# Editing a nanobody against GlcNAc-PI de-N-acetylase

The nanobody covers the side of a helix, a neighbouring strand and the adjoining loop on GlcNAc-PI de-N-acetylase from Hyphomicrobiales. Every structure and every effect on binding described here is predicted by computation, not measured.

Target sequence: MLQPGDFHHCVIIMAHPDDEILWASSILAAAKKVVLCYGDTADAAVSRGRAALLRDFPLTSVMGLNIRESRSFLTTNWDRPIETAYGIQCGLDRDGYARNFELVAAAIAEHVGEGDLVVTHNPWGEYGHEEHVQVYRAVSALRKERDFRLVVTGYAGDRVLSFMEMNMPRLGHSITLPTDKSLALSLKQHYQKHDSWTWDDGYVWPDQELFYEVTAVDAPLRPVRGPMASLPMNMLLIDGHLPIWHRVLRRSKRTLLVALDRVIGSLRGKR

Starting nanobody: QVQLQESGGGLVQAGGSLRLSCAASGNILSSNPNGWYRQAPGKEREFVAAILPTGRLLYADSVKGRFTISRDNAKNTVYLQMNSLKPEDTAVYYCASIYYGYWGQGTQVTVSS

Co-folded model of the target and the binder:
């Protein structure tokens, strides 16, 4: 059974700079190592900002790798997800996405020891991010060669709720931990200082974060039947780059989603 | 301090071969993937090949079967053997220390038709 003390000296492995504070603030200060995989993006200014913020990051446990993001984001059919050995079947840049798996897997092997507790992205990618699923897949694949405990975040956005339910046979009981909002906000300011905060400025951290231990990594996905079951989760209200409503009232609204920006998926696509 | 220096570029006719070398001035090969990227005018830099610390090799689909990456740890050097060159292989080729983002200055490869 997971206990709060089990997270002492854990290893956190996340896809992008910002994921460590968005999805794991409750355990971040307790981690002995935090690896952020995709430091390089198509946006050179964001890439320079990520390099700068990681050089003087306030927590010495945090390190970044300069792996270039693939163009896979928002290209998967989350209504009919197809798992692959390197993540999930995406609609674009499949070769670059698959190559990134090898780079991520090799890095994970250098930072995960026998008997560690490793915390990473969930197999549904929080809100359906292909690179989050890829990082999960790389960590889960290492368990075939090395004995460590695997823990995933309990965040889920609208588009992946059925896929989360399909994954439940792989998961054990959940645990909740109090969010470290003051640390998360302080680190957000560090990202903003380097012009590298690309997440919703209006995001509000929950009071508690939920985690699941992965106890049966090879269990088959369960078909979804009927109304969705009530599942413990941190629900994300960010699908539909449009907002809206209560939150806003709305999102970075993005107003509109910018129309022009209208750019569909644009703000999140920058990751 | 790590520096990467490419050599071996030049002009070659289609169907020809070149061998690129990347000499490293620091001990960077044992725990970091080293690789080759290329950039043609007006295009983004793209992945070509990498060798992982374990010896595992990665290639872009556009070069599989024609290019071979290798490493000589005693000489602290990474090589790219390029065979059956095509005009679309024309680019500046960069050696990289991938996890840490170190890059060489680049070497020009021009493949004439």
């Amino acid at each position: 059974m997971l206990q709060p003390g089990d997270f002492h000296h854990c290893v956190i492995i996340m896809a992008h700079p910002d994921d460590e504070i968005l999805w794991a603030s409750s355990i971040l200060a307790a981690a002995k190592k935090v690896v952020l995989c995709y430091g390089d993006t198509a946006d050179a200014a964001v890439s320079r900002g990520r390099a700068a913020l990681l050089r003087d990051f306030p927590l010495t446990s945090v390190m970044g790798l300069n792996i270039r993001e693939s163009r896979s984001f928002l290209t998967t059919n989350w209504d009919r997800p197809i798992e692959t050995a390197y993540g999930i079947q995406c609609g674009l840049d499949r070769d670059g996405y698959a190559r990134n798996f090898e780079l991520v897997a090799a890095a994970i092997a250098e930072h995960v020891g026998e008997g560690d507790l490793v915390v990473t992205h969930n197999p549904w990618g929080e809100y359906g991010h292909e690179e989050h699923v890829q990082v999960y897949r790389a960590v889960s694949a290492l368990r075939k060669e090395r004995d460590f405990r695997l823990v995933v975040t309990g965040y889920a956005g609208d588009r992946v709720l059925s896929f989360m339910e399909m994954n439940m046979p792989r998961l054990g009981h959940s645990i909740t931990l109090p969010t470290d909002k003051s640390l998360a906000l302080s680190l957000k300011q560090h990202y903003q200082k380097h012009d590298s905060w690309t997440w919703d400025d209006g995001y509000v951290w929950p009071d508690q974060e939920l985690f699941y231990e992965v106890t049966a990594v090879d269990a088959p996905l369960r078909p979804v039947r009927g109304p969705m079951a009530s599942l413990p989760m941190n629900m994300l209200l960010i699908d539909g780059h449009l907002p809206i409503w209560h939150r806003v009232l709305r999102r970075s609204k993005r107003t509109l989603l910018v129309a022009l920006d209208r750019v569909i998926g644009s703000l999140r696509g920058k990751r | 301090q790590v520096q990467l220096q490419e050599s071996g570029g030049g002009l070659v006719q289609a169907g020809g071969s070149l061998r690129l070398s990347c000499a490293a001035s620091g001990n960077i090969l044992s725990s970091n993937p080293n690789g080759w990227y290329r950039q043609a005018p007006g295009k983004e830099r793209e992945f070509v090949a990498a060798i992982l610390p374990t010896g595992r090799l990665l290639y872009a689909d556009s070069v599989k079967g024609r290019f071979t990456i290798s490493r000589d740890n005693a000489k602290n050097t990474v090589y790219l053997q390029m065979n059956s060159l095509k005009p679309e292989d024309t680019a500046v080729y960069y050696c990289a220390s991938i996890y840490y983002g170190y890059w060489g200055q680049g070497t020009q490869v021009t493949v004439s038709s």

Numbering is sequential along each chain and follows no antibody scheme. The target's helical surface presents charged D95, R99 and E102, followed by nonpolar L103, A106 and A107. Beside it lie strand residue L65 and loop residues N66 and I67. Every edit is made in the binder, and each mutant is compared with the baseline, the best design so far.

## Mutant 1: R56→K and I98→N

Q: Binder R56, in CDR2, rests against target E102 and forms a salt bridge with it, while I98, in CDR3, touches target L103. What happens with lysine and asparagine in their places?

A: The modelled interaction gets much weaker, and the starting design remains the baseline. No reliable binding position emerges. A polar amide probably suits the leucine surface poorly, although this mutant cannot separate the two edits.

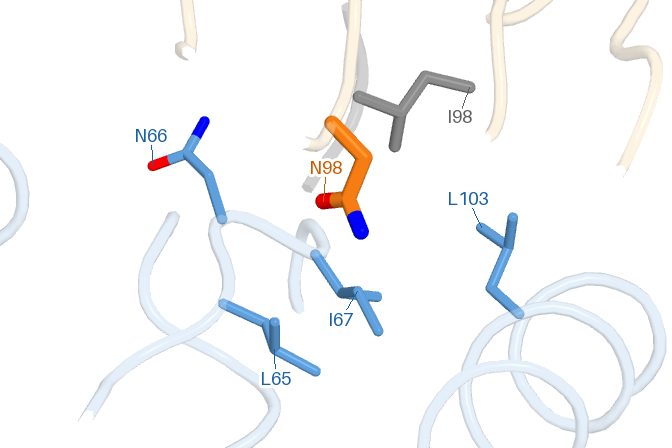
I98→N is overlaid on the baseline pose, with the old side chain gray, the new one orange, and target L65, N66, I67 and L103 blue. Throughout, dashed lines are the polar contacts of just the one model drawn; the text goes by what most predictions agree on, which may be fewer bonds.

## Mutant 2: S31→T

Q: Binder S31, in CDR1, has no consistent contact with the target. How does threonine compare?

A: It scores about level with the baseline and is not kept. T31 finds no lasting partner either, so its extra methyl group appears to have little to act on.

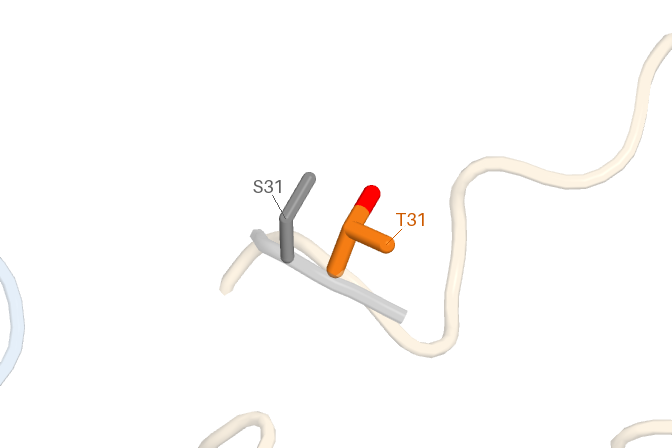
S31→T is shown with no target residue near enough to draw.

## Mutant 3: T54→S and R56→K

Q: In CDR2, T54 makes no regular target contact, while R56 lies against target E102 and pairs with its charge. What do serine and lysine do here?

A: The mutant scores above the baseline, and both edits are carried forward. K56 keeps the salt bridge without arginine's close packing, and S54 stays unengaged. Lysine evidently can supply the charge, but the contacts do not explain the gain or assign it to either edit.

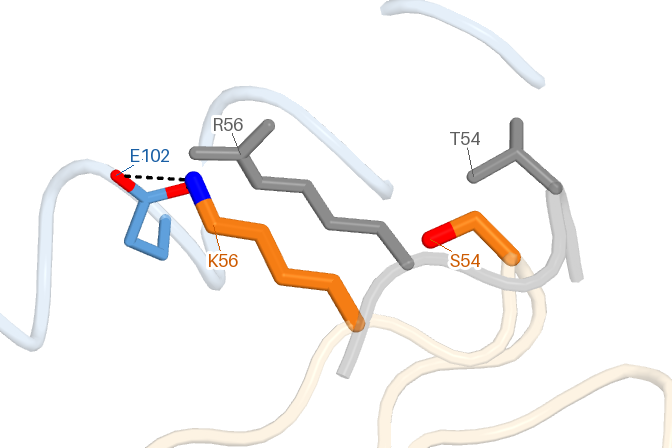
R56→K and T54→S are shown with target E102.

## Mutant 4: G101→D

Q: Binder G101, in CDR3, just grazes target N66. What is the effect of aspartate?

A: The edit is computed to be highly unfavorable and is dropped. The binder can no longer be placed with confidence. Glycine needs little room and permits unusual backbone angles, so a charged side chain may crowd this spot or distort the loop.

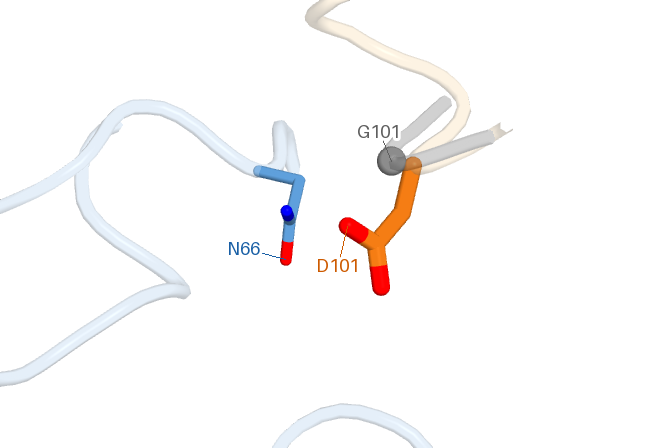
G101→D is overlaid on the baseline pose beside target N66.

## Mutant 5: L58→H and Y99→M

Q: Binder L58, in CDR2, leans on target E102. Y99, in CDR3, nestles against target L65, I67 and A107, pairs backbone to backbone with N66, and hydrogen-bonds to the backbone of L103 and A107. How do histidine and methionine fare?

A: They score far below the baseline and are discarded. The binding position is uncertain. Methionine is hydrophobic but lacks tyrosine's ring and hydroxyl, a plausible cost, and the more polar histidine may contribute too.

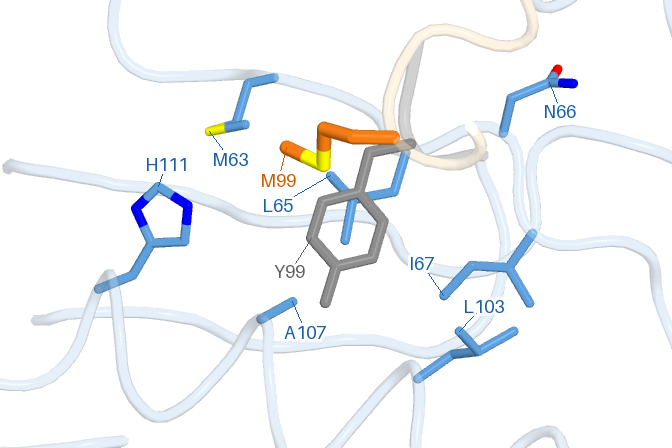
Y99→M is overlaid on the baseline pose among target M63, L65, N66, I67, L103, A107 and H111.

## Mutant 6: L58→R and Y99→L

Q: Binder L58 touches target E102, and Y99 spans the target's strand and helix. What follows from arginine and leucine at these positions?

A: This mutant is far inferior by the score, so the baseline stands. The binder adopts a different pose: R58 contacts target L237 and forms a salt bridge with D239, while L99 makes a backbone hydrogen bond with target M235. The shift suggests that the edits together undermine the original fit, even though arginine could in principle pair with E102.

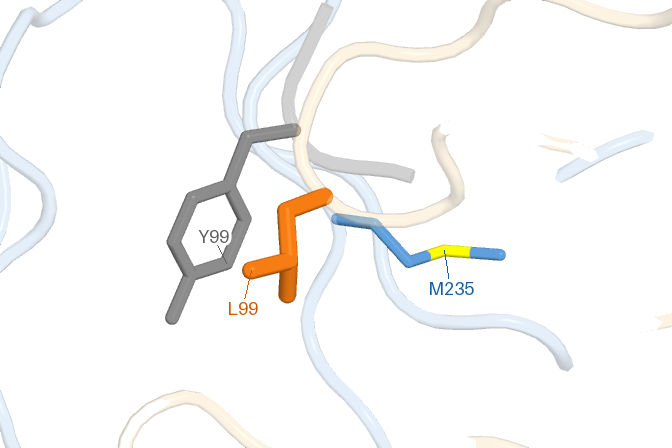
Y99→L is shown near target M235, with the earlier binder overlaid on the mutant's pose.

## Mutant 7: K56→T

Q: Binder K56 forms a salt bridge with target E102. How does the design respond to threonine?

A: The modelled interaction becomes much weaker, and lysine stays. T56 has no dependable target contact. Because this edit comes alone, it is good evidence that the position needs a long, positive side chain to reach the glutamate.

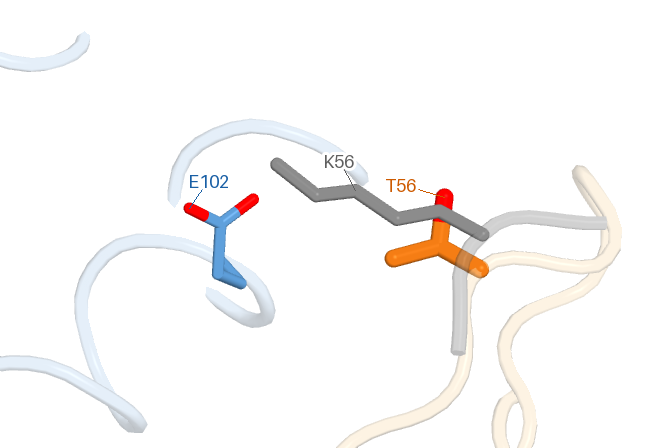
K56→T is shown with target E102.

## Mutant 8: L58→S and G101→S

Q: Binder L58 sits against target E102, and G101 brushes target N66. What if both become serine?

A: The pair is computed to be strongly unfavorable and is not retained. No trustworthy pose results. Serine offers less packing surface than leucine and less backbone freedom than glycine, so either edit could be responsible.

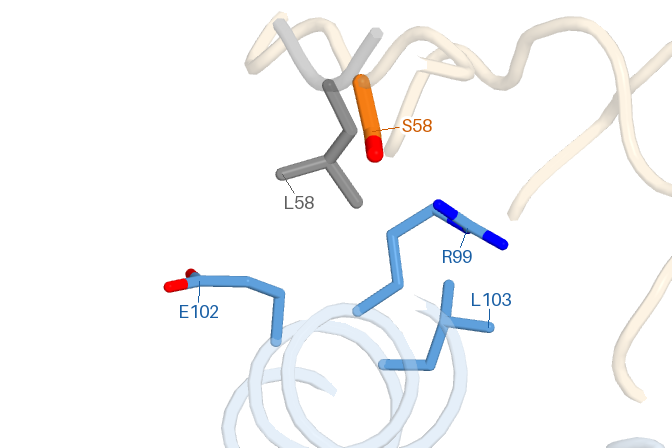
L58→S is shown with target R99, E102 and L103.

## Mutant 9: Y99→L and Y100→H

Q: Binder Y99 lies among target L65, I67 and A107, while its neighbour Y100 only skims target N66. How do leucine and histidine compare?

A: The mutant scores far below the baseline and is set aside. Its placement on the target is unresolved. Leucine cannot reproduce tyrosine's side-chain hydrogen bonding, which may matter, but the effect of H100 is mixed in.

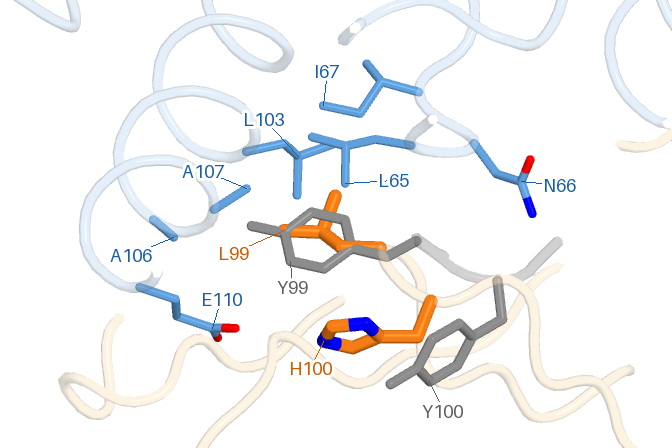
Y99→L and Y100→H are shown with target L65, N66, I67, L103, A106, A107 and E110.

## Mutant 10: S31→T and N32→S

Q: Neither S31 nor N32, in CDR1, holds a contact with the target. What comes of threonine and serine here?

A: The modelled interaction gets stronger, and this mutant becomes the baseline. Neither new residue engages the target consistently, so the contacts offer no explanation. S31→T alone made little difference on an earlier baseline, which points to N32→S or the combination, perhaps acting through loop shape.

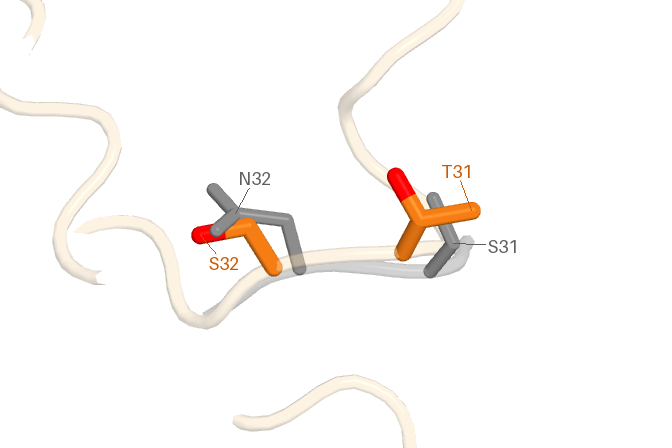
S31→T and N32→S are shown with no target residue within drawing range.

## Mutant 11: L52→K and Y99→L

Q: Binder L52, in CDR2, lightly touches target E102 and L103, and Y99 hydrogen-bonds to the target's helix and loop. What do lysine and leucine bring?

A: By the score the result is greatly inferior, and neither edit is kept. The prediction settles on no clear pose. Every mutant containing Y99→L has fared badly, casting suspicion on that edit, though a charge near target L103 could also be costly.

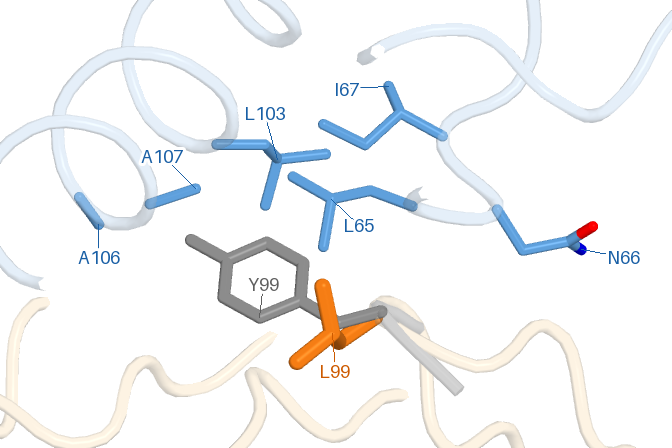
Y99→L is overlaid on the baseline pose with target L65, N66, I67, L103, A106 and A107.

## Mutant 12: P33→A and L58→G

Q: Binder P33, in CDR1, presses against target L103, and L58 against target E102. What happens with alanine and glycine?

A: The modelled interaction gets far weaker, leaving the baseline unchanged. The binder sits differently, and neither new residue maintains a target contact. Both edits remove nonpolar surface and loosen the backbone, which probably destabilizes the fit along the helix.

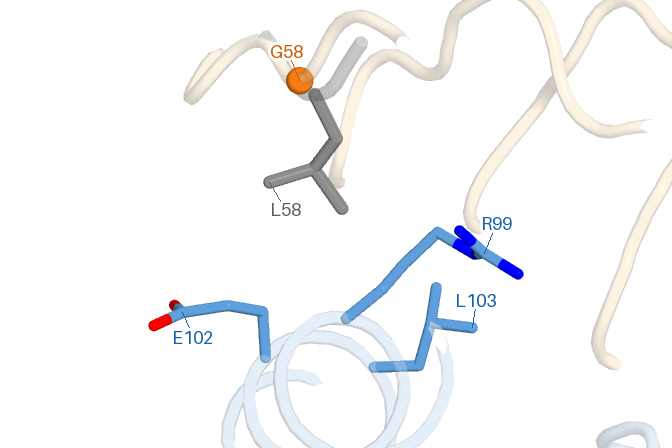
L58→G is shown with target R99, E102 and L103.

## Mutant 13: S32→N and K56→R

Q: In this baseline, binder S32 has no regular target partner, while K56 both touches target E102 and forms a salt bridge with it. How does restoring asparagine and arginine turn out?

A: It scores far below the baseline, so S32 and K56 remain. R56 still makes the salt bridge and N32 stays unengaged, so the contacts scarcely account for such a drop. The result agrees with mutants 3 and 10 without isolating either position.

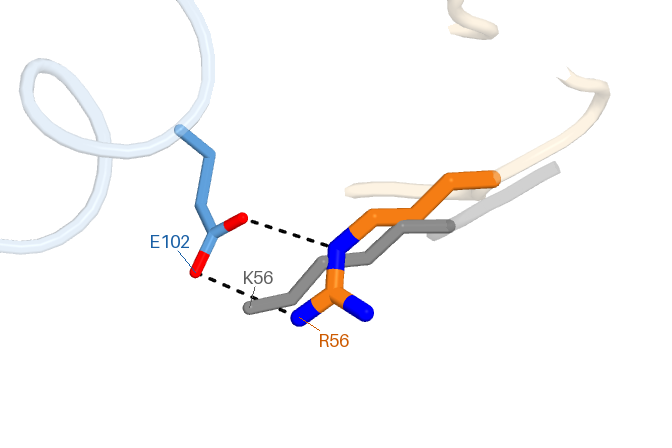
K56→R is shown with target E102.

## Mutant 14: Y59→M

Q: Binder Y59, in CDR2, makes no sustained contact with the target. What does methionine change?

A: The mutant is superior by the score and becomes the baseline. M59 gains no stable target contact, so the cause is unclear. An indirect effect on how neighbouring L58 is presented is one possibility.

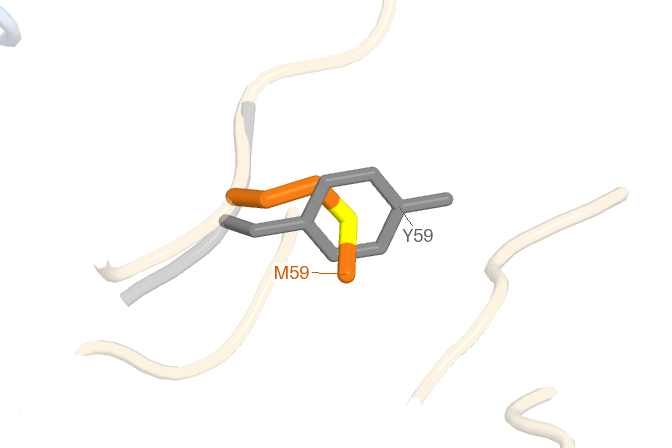
Y59→M is shown with no target residue close enough to include.

## Mutant 15: L52→F and Y100→P

Q: Binder L52 now rests on target A106, and Y100 makes glancing contact with target N66. How do phenylalanine and proline perform?

A: Together they are computed to be very unfavorable, and the baseline holds. No convincing pose is found. Phenylalanine may be too bulky beside the helix, or proline may bend the backbone next to binder Y99.

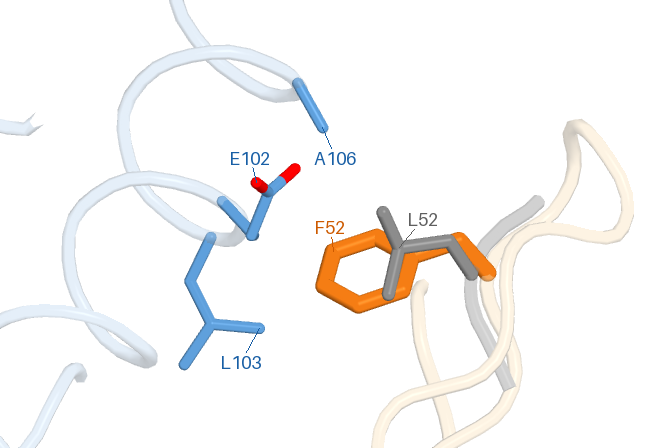
L52→F is overlaid on the baseline pose with target E102, L103 and A106.

## Mutant 16: K56→N and G101→H

Q: Binder K56 pairs with target E102, and G101 sits at the edge of target N66. What results from asparagine and histidine?

A: The modelled interaction is much weaker, and both edits are dropped. The binder's position becomes doubtful. Losing the charge at 56 and adding a side chain at 101 were each costly alone with other residues, so both may contribute.

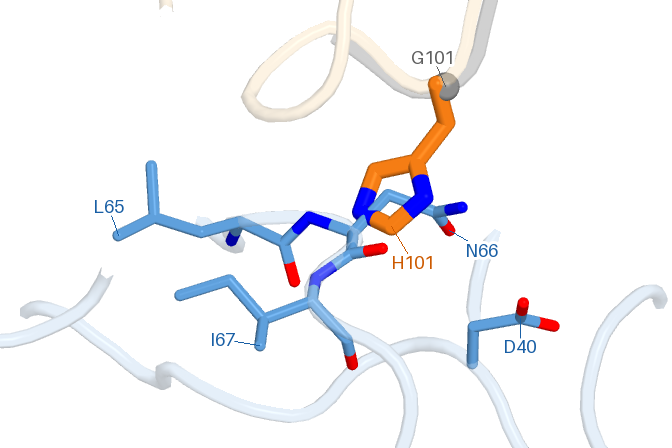
G101→H is overlaid on the baseline pose with target D40, L65, N66 and I67.

## The final design

The best design is mutant 14, which carries S31→T, N32→S, T54→S, R56→K and Y59→M. It scores far above the start, and its interface is predicted with confidence.

Final sequence: QVQLQESGGGLVQAGGSLRLSCAASGNILSTSPNGWYRQAPGKEREFVAAILPSGKLLMADSVKGRFTISRDNAKNTVYLQMNSLKPEDTAVYYCASIYYGYWGQGTQVTVSS

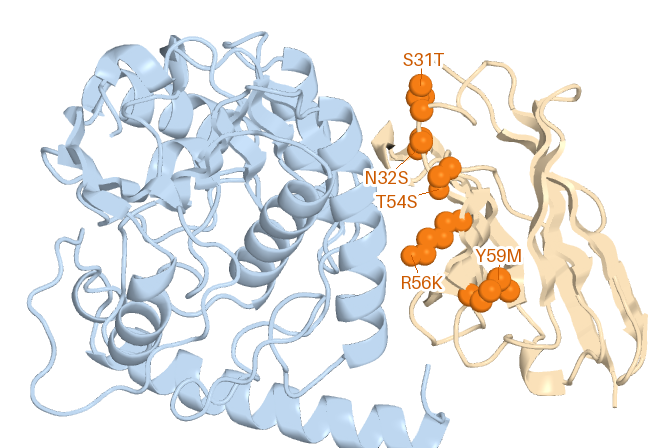
The whole final complex shows the target in pale blue and the binder in pale orange, with side chains that differ from the start as orange spheres.

## What this target wants from a binder

The predictions favor a long, positive side chain at binder position 56 to meet target E102, with lysine in the best designs. They also favor keeping the nonpolar cover over the helix: binder P33 and I98 on target L103, L58 on E102 and L103, and L52 on A106.

Binder Y99 appears to anchor CDR3, combining aromatic packing against target L65, I67 and A107 with hydrogen bonds to the target's backbone, although it is never edited alone. Nearby, glycine is favored at 101. In the framework, F47 lies against target R99, E44 forms a salt bridge with target R71, and D61 sits near the like charge of target D95. No mutant tests these framework positions.

The predictions argue against neutralizing position 56 or placing aspartate at 101. Less directly, through paired edits, they disfavor replacing Y99 or making the nonpolar contacts smaller or more polar. The computed gains come from keeping this contact chemistry while making modest edits, mostly at positions that do not steadily touch the target.